Side-chain swaps in a nanobody against NADH dehydrogenase [ubiquinone] 1 alpha subcomplex subunit 2

Target sequence: MAGIRALGAGLKELRIHMCQKSPSSQGARDFMESFYVPLKQRNPELPILVRECSEIEPRLWARYGYGAETSVPLSNMNKESIMQKINEFASGPRMR

Starting nanobody (VHH) sequence: QVQLVESGGGLVQAGDSLRLSCAASGRTLSFLGMGWFRQALGKEREFVAVISLFEEKAYYTDSVKGRFTISRDNAKNTVYLQMNSLKPEDTAVYYCARRRTIGGDDYDEPSEYGYWGQGTQVTVSS

Predicted complex (target, then binder):
């Protein structure tokens, strides 16, 4: 549960795509089992949209205001590293 | 692999109750919501009920509200549909389905479900 926190108002939406079967999505699936609920509890107004798609590589998307978006692949990333990426998106470079 | 197995269907008389079960294998996707659809002979598959994992909220089609209850047993990775006061128009093959999204609004669209069971027949005689 380390690293779960309020993510700040600059972040408007997170999206996570993953595959239910592939080994490359195992960390994303583990993240959902372990971290989704406490993260959502700390950020009740933040939409966190999750979609399963066959045969895709997992990916995290962040949306900020004014049409700004960024994304990162999650392939073979463990659940703790995924949480760290979310924290980086929330605390990293501001959109222009 | 996710496999969904329905059970509990059968032949009953109007006014009777049945409880359908849907057991899911594969823990990885247990966090996605589960729903029930039904398809009567010659008709399109229609939404019956869905329960979300995280919010414990259930949604029902209007024709079954007050008669059907969807519930979840997280320890057994199983979802139930308790069907009370059954009517002949409830006759259909009932399918269990796993949602493919969290946060989406189209819970009553079959396209929002990624995995389906084989179905169990419910027949309600008058």
């Amino acid at each position: 549960m380390a690293g779960i926190r309020a993510l700040g108002a600059g972040l408007k939406e997170l999206r996570i795509h993953m595959c239910q079967k592939s080994p490359s999505s195992q960390g994303a699936r583990d993240f959902m089992e372990s971290f989704y609920v406490p993260l959502k509890q700390r950020n009740p107004e933040l939409p966190i949209l999750v979609r399963e798609c066959s045969e895709i590589e997992p990916r995290l998307w962040a949306r900020y205001g004014y049409g700004a978006e960024t994304s990162v692949p999650l392939s073979n990333m463990n659940k703790e590293s995924i949480m760290q990426k979310i924290n980086e998106f929330a605390s990293g470079p501001r959109m222009r | 692999q996710v496999q969904l197995v329905e059970s509990g269907g059968g032949l009953v008389q109007a006014g009777d109750s049945l409880r359908l079960s849907c057991a899911a294998s594969g823990r990885t996707l247990s966090f996605l919501g589960m729903g029930w659809f039904r398809q009567a002979l010659g008709k399109e598959r229609e939404f019956v009920a869905v329960i979300s994992l995280f919010e414990e909220k259930a949604y029902y089609t209007d024709s079954v509200k007050g008669r059907f209850t969807i519930s979840r047993d997280n320890a057994k990775n199983t979802v139930y549909l308790q069907m009370n006061s059954l009517k002949p128009e409830d006759t259909a093959v009932y399918y269990c389905a796993r949602r493919r999204t969290i946060g989406g609004d189209d819970y009553d669209e079959p396209s929002e479900y990624g995995y389906w069971g084989q179905g169990t027949q419910v027949t309600v005689s008058s």

The site on this NADH dehydrogenase subunit has a helical side, including target Arg29, Asp30, Met32, Glu33, Tyr36 and Val37, and a strand side, including target Met18 and Ile48 to Glu52. Target Gln20 lies in a loop. Numbering is sequential along each chain, and residues belong to the nanobody unless marked as the target's.

All structures and binding effects here are computed and await experimental testing. Each trial applies swaps to the parent sequence, the best design so far, and is compared with it.

1. F54L/T101V/I102G is predicted to diminish binding. In the parent sequence, CDR2 Phe54 rests against target Tyr36 and Val37, while in CDR3 Thr101 meets target Arg51 and Ile102 both contacts target Val50 and hydrogen-bonds to it, backbone to backbone. Leucine and glycine offer less nonpolar surface, a plausible cost, but the variant cannot be placed reliably.

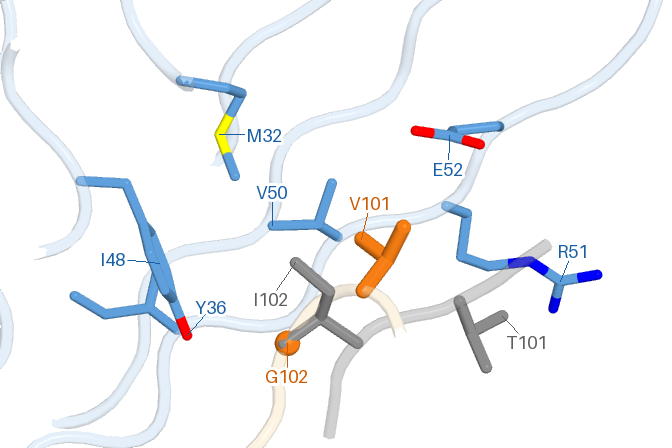
I102G and T101V are shown near target Tyr36, Val50 and Arg51, with old side chains gray, new ones orange and target residues blue. Throughout, dashed lines are the polar contacts of just the one model drawn; a bond that most other predictions lack is treated as absent in the text.

2. With R27N/Y115F, the modelled interaction gets weaker. CDR1 Arg27 only grazes target Glu33 in the parent sequence, and CDR3 Tyr115 hydrogen-bonds to target Gln20. The swaps remove a charge and a hydroxyl, and either may matter, since the new contacts are uncertain.

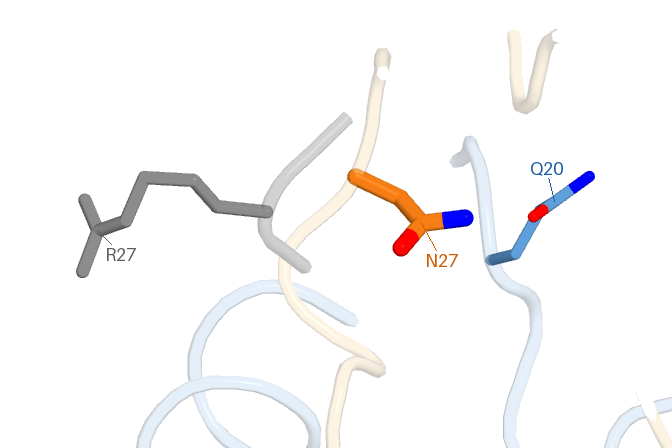
R27N is overlaid on the parent pose, with target Gln20.

3. The R27I/L29E variant is predicted to bind more weakly. CDR1 Leu29 originally lies against target Gln20. The loop becomes more negative near target Glu33, which could be unfavorable, although no dependable pose supports this.

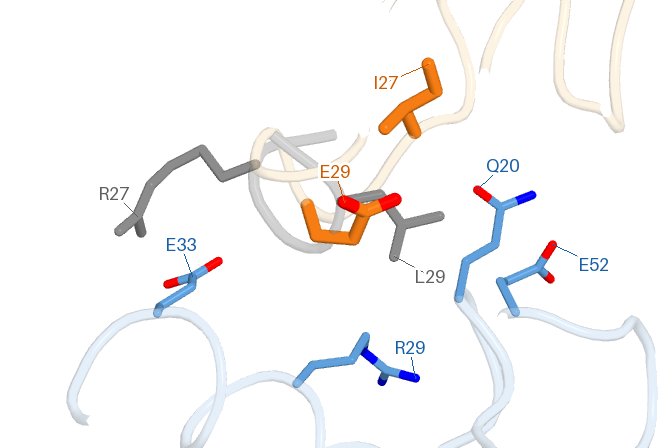
L29E and R27I appear with target Gln20, Arg29 and Glu33.

4. F54L/T101K/I102E weakens the modelled interaction. The binding geometry is unresolved, but the parent's arrangement would put lysine beside the positive target Arg51 and glutamate against the nonpolar target Val50, both likely mismatches.

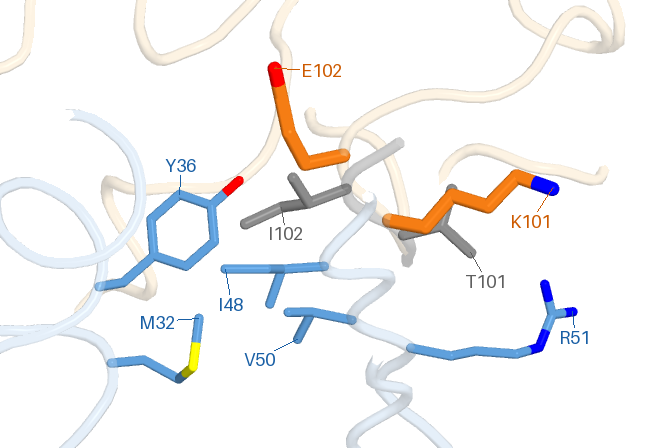
I102E and T101K appear with target Tyr36, Val50 and Arg51.

5. L32F/G104S is predicted to boost binding and becomes the parent sequence. CDR1 Leu32 has no stable contact, whereas the larger Phe32 reaches target Glu52. Arg98 in CDR3 gains a salt bridge to the same glutamate, while target Gln20 loses its Leu29 contact and Tyr115 hydrogen bond. Position 104 makes no lasting contact either way, so the ring is the likelier contributor.

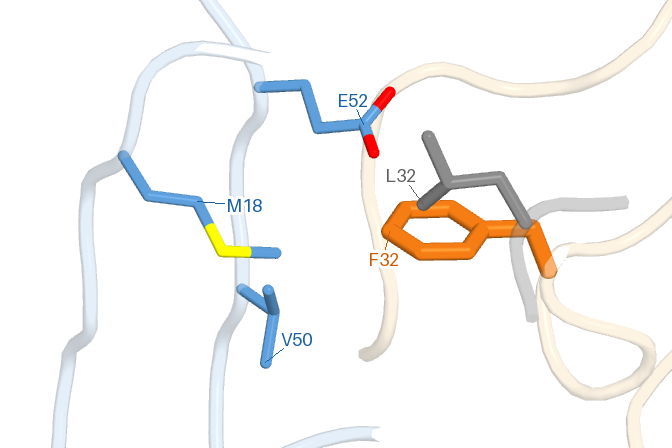
L32F is shown with target Met18, Val50 and Glu52.

6. F32H/T101D/I102A is predicted to diminish binding greatly. It alters the side chains that meet target Glu52, Arg51 and Val50, and no reliable pose emerges. Ile102 also contacts target Tyr36 in this parent, and alanine is probably too small to cover that patch.

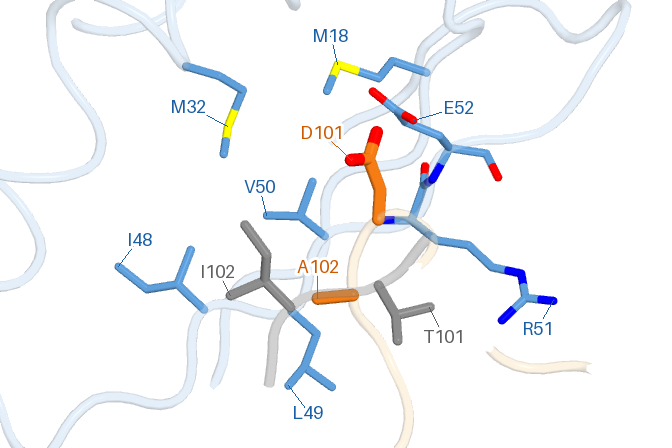
I102A and T101D are overlaid on the parent pose, with target Val50, Arg51 and Glu52.

7. With L53G/R100L/P110A, the modelled interaction gets weaker. In CDR3, Leu100 removes a positive charge beside target Arg51, lies against that residue and keeps the backbone hydrogen bond to target Glu52. Positions 53 and 110 have no stable contact before or after, so the contacts do not explain the loss.

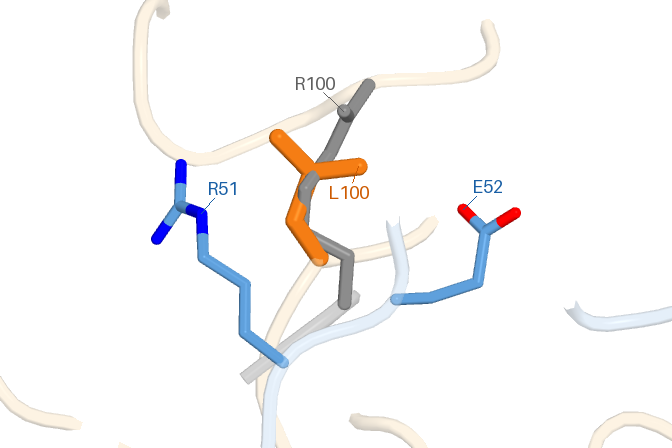
R100L is shown with target Arg51 and Glu52.

8. The F32V/S111N variant is predicted to bind much more weakly. Its placement is uncertain. CDR3 Ser111 only brushes target Arg51 in the parent sequence, so losing the Phe32 ring against target Glu52 seems the likelier cause.

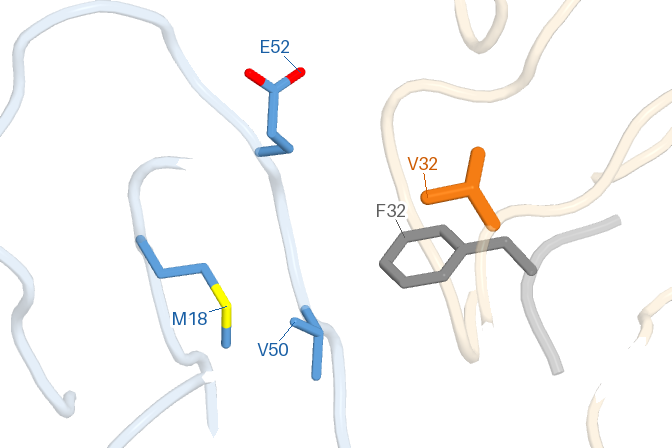
F32V is shown with target Met18, Val50 and Glu52.

9. R27T/I102F/Y115E makes the modelled interaction far weaker. In the current parent, Arg27 forms salt bridges with target Asp30 and Glu33, which threonine cannot. Phe102 may crowd the patch at target Tyr36 and Val50, and Glu115 may repel target Glu52, but the variant has no trustworthy pose.

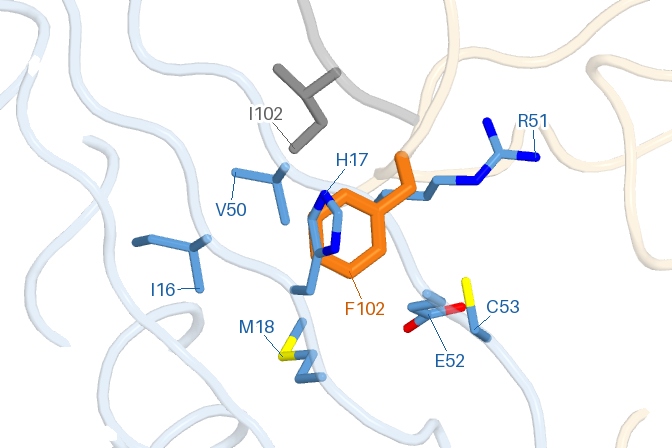
I102F is overlaid on the parent pose, with target Met18, Val50 and Arg51.

10. F54L/S104W/E112Q is predicted to diminish binding. It removes the ring that meets target Val37 and the CDR3 charge that pairs with target Arg51, and adds bulk at a position without stable contact. With the new geometry undetermined, these effects cannot be separated.

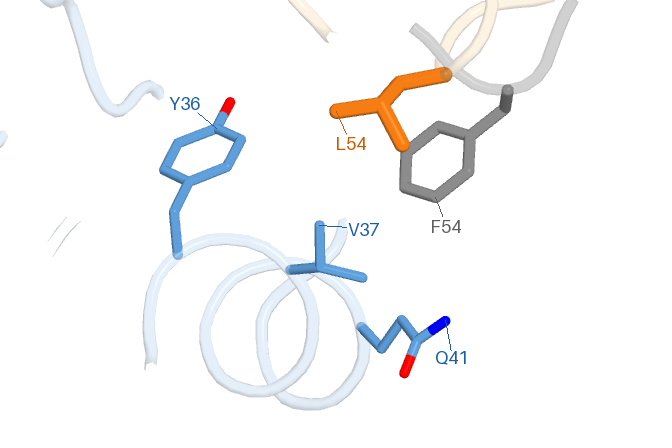
F54L is shown with target Tyr36, Val37 and Gln41.

11. R27D/F32Y/I102Q is predicted to diminish binding sharply. No pose is dependable, but in the parent's geometry Asp27 would face the acidic target Asp30 and Glu33. The polar Gln102 would meet target Val50, and Tyr32 would add a hydroxyl near target Glu52.

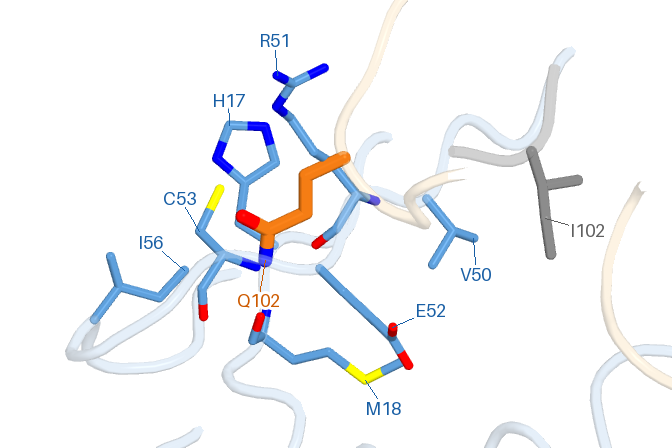
I102Q is overlaid on the parent pose, with target Met18, Val50 and Glu52.

12. With R27N/L53F/I102V, the modelled interaction gets much weaker. Asparagine cannot keep the Arg27 salt bridges, and valine offers less surface to target Tyr36 and Val50. Leu53 has no stable contact to lose, and the variant's own contacts are unresolved.

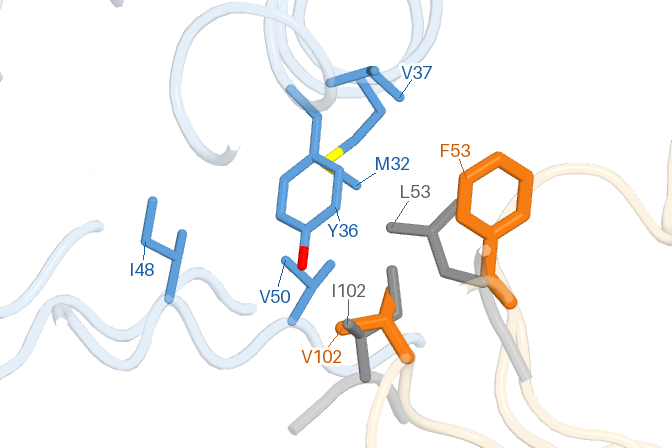
I102V and L53F appear with target Tyr36, Val37 and Val50.

13. The M34R/L53G/R100D variant is predicted to bind much more tightly and becomes the parent sequence. Asp100 replaces a like-charge pairing with a salt bridge to target Arg51 and keeps the backbone bond to target Glu52. The pose shifts: Arg27 and Leu29 engage target Gln20, and the salt bridges from Arg27 to target Glu33 and from Glu112 to target Arg51 are lost. Positions 34 and 53 make no stable contact, and L53G also occurs in trial 7, so the charge reversal is the likeliest explanation, though it is not isolated.

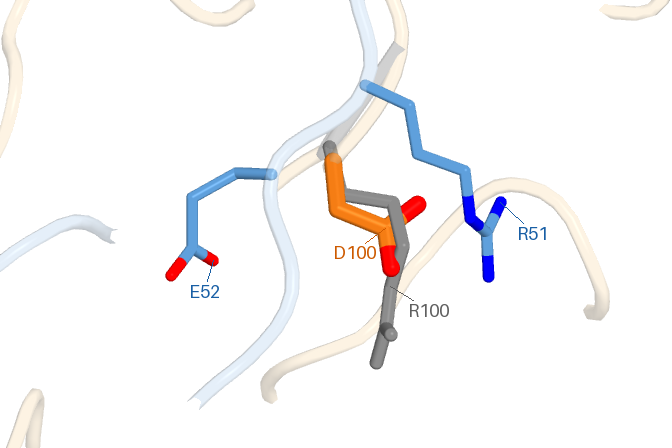
R100D is shown with target Arg51 and Glu52.

14. R98Q/I102L is predicted to diminish binding greatly. Gln98 loses the arginine's salt bridge to target Glu52 and hydrogen bond to target Gln20, and CDR1 loses contacts with target Gln20 and Met18. Leu102 keeps the isoleucine's contacts, which points toward position 98.

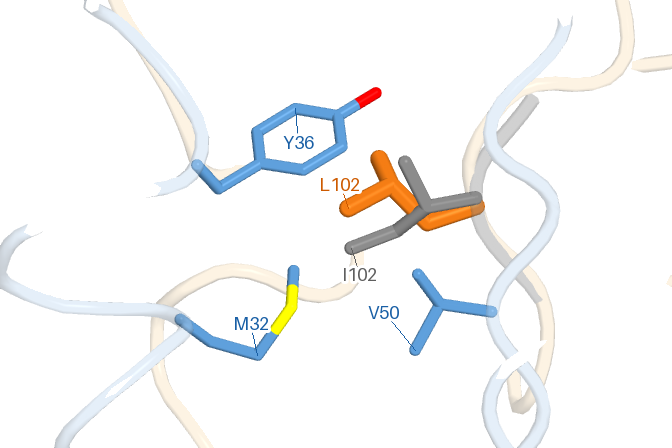
I102L is shown with target Met32, Tyr36 and Val50.

15. With F31V/F54Y/D100N, the modelled interaction gets stronger, and the variant becomes the parent sequence. Tyr54 adds a hydrogen bond to target Tyr36. In CDR1, the smaller Val31 keeps target Met32 but releases target Met18 and Glu33, while Phe32 reaches target Met18 and Arg27 bridges to target Asp30 and Glu33. These gains apparently outweigh losing several contacts with target Gln20 and the salt bridge at position 100, whose backbone bond remains.

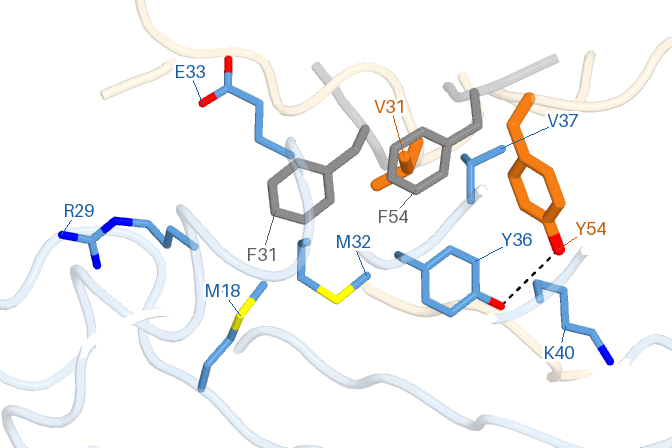
F54Y and F31V appear with target Met32, Glu33, Tyr36 and Val37.

16. The R98H/I102L/S111W variant is predicted to bind far more weakly. His98 loses the salt bridge to target Glu52, and the Arg27 salt bridges and Tyr54 hydrogen bond also disappear. Leu102 preserves its position's contacts, and Trp111 merely skims target Arg51. This again implicates the loss of Arg98, although I102L is shared with trial 14.

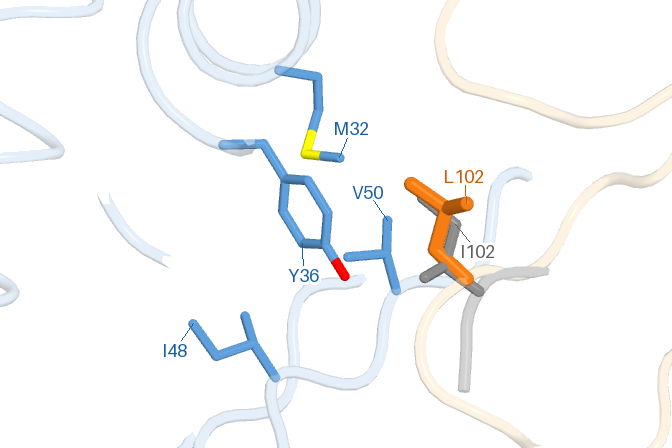
I102L is shown with target Tyr36, Ile48 and Val50.

17. T101N/G103S/S111M weakens the modelled interaction. The swapped CDR3 positions behave as before: Asn101 meets target Arg51, Ser103 grazes target Leu49 and Met111 has no stable contact. Asn100 gains a hydrogen bond to target Arg51 while Tyr54 loses its bond to target Tyr36, leaving the cause unclear.

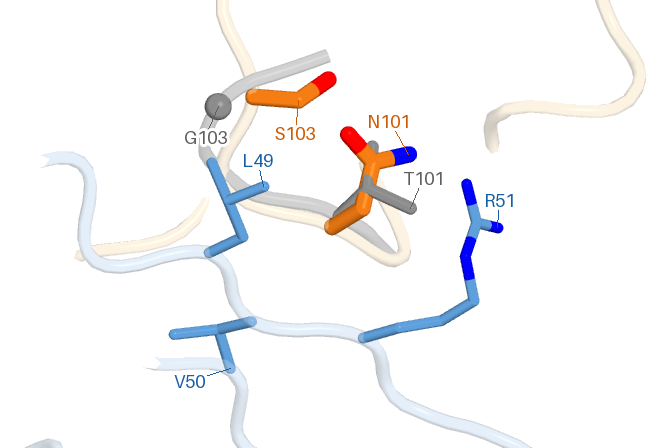
T101N and G103S appear with target Leu49, Val50 and Arg51.

18. L29Y/Y54D/Y115L is predicted to diminish binding substantially. Tyr29 adds a hydrogen bond to target Arg29, and Asp54 still bonds to target Tyr36. However, Asp54 no longer reaches target Val37, and Leu115 loses target Gln20, suggesting that hydrogen bonds do not make up for the lost aromatic surface.

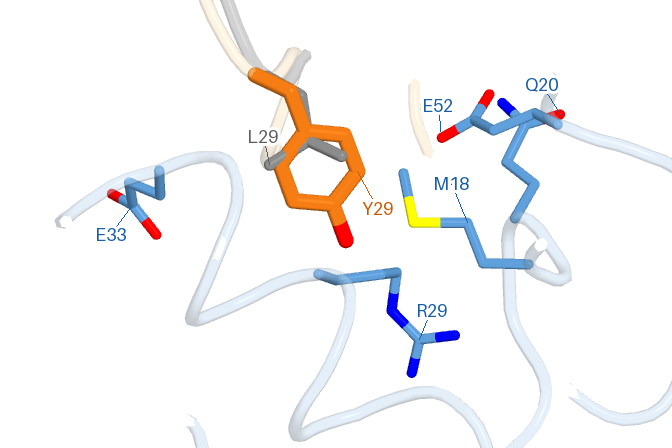
L29Y is shown with target Gln20, Arg29 and Glu33.

19. Y54F/T101V/E109D leaves predicted binding about unchanged, and the parent sequence is kept. Phe54 retains target Val37 but loses target Tyr36, Val101 still meets target Arg51, and position 109 stays out of steady contact. New contacts from Val31 to target Tyr36 and from Leu29 to target Glu33 may compensate.

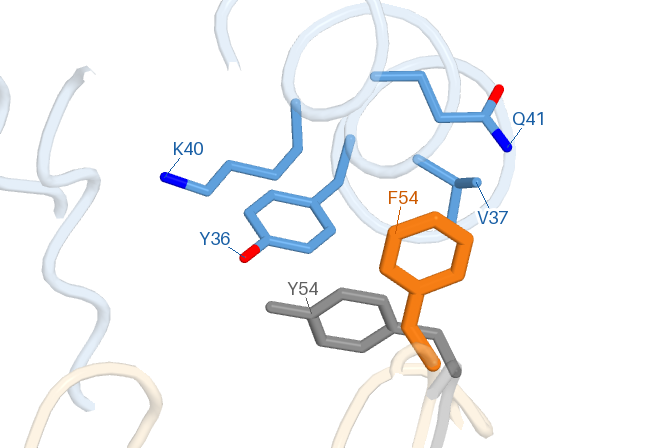
Y54F is shown with target Tyr36, Val37 and Lys40.

The best design comes from trial 15. It carries F31V/L32F/M34R/L53G/F54Y/R100N/G104S, has a confidently modelled interface and is predicted to bind much more tightly than the start.

Final sequence: QVQLVESGGGLVQAGDSLRLSCAASGRTLSVFGRGWFRQALGKEREFVAVISGYEEKAYYTDSVKGRFTISRDNAKNTVYLQMNSLKPEDTAVYYCARRNTIGSDDYDEPSEYGYWGQGTQVTVSS

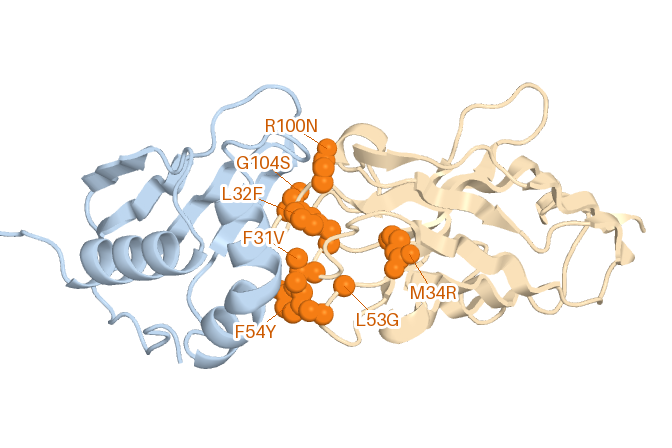
The final complex shows the target in pale blue and the nanobody in pale orange, with side chains that differ from the start as orange spheres.

Because swaps always come in groups, preferences at single positions are inferences. On the strand side, the predictions favor a CDR3 whose backbone pairs with target Val50 and Glu52, with isoleucine at 102 against target Tyr36 and Val50, and aspartate or asparagine at 100. They also favor Arg98 and Glu112 opposite target Glu52 and Arg51, Phe32 over target Met18, Val50 and Glu52, and Tyr115 beside target Gln20. On the helical side, they favor Arg27 facing target Asp30 and Glu33, and an aromatic ring at 54 against target Val37. They disfavor arginine or lysine at positions 100 and 101 near target Arg51, loss of the arginines at 27 and 98, and loss of the rings at 32, 54 and 115. Every variant that replaces Ile102 is predicted to bind more weakly.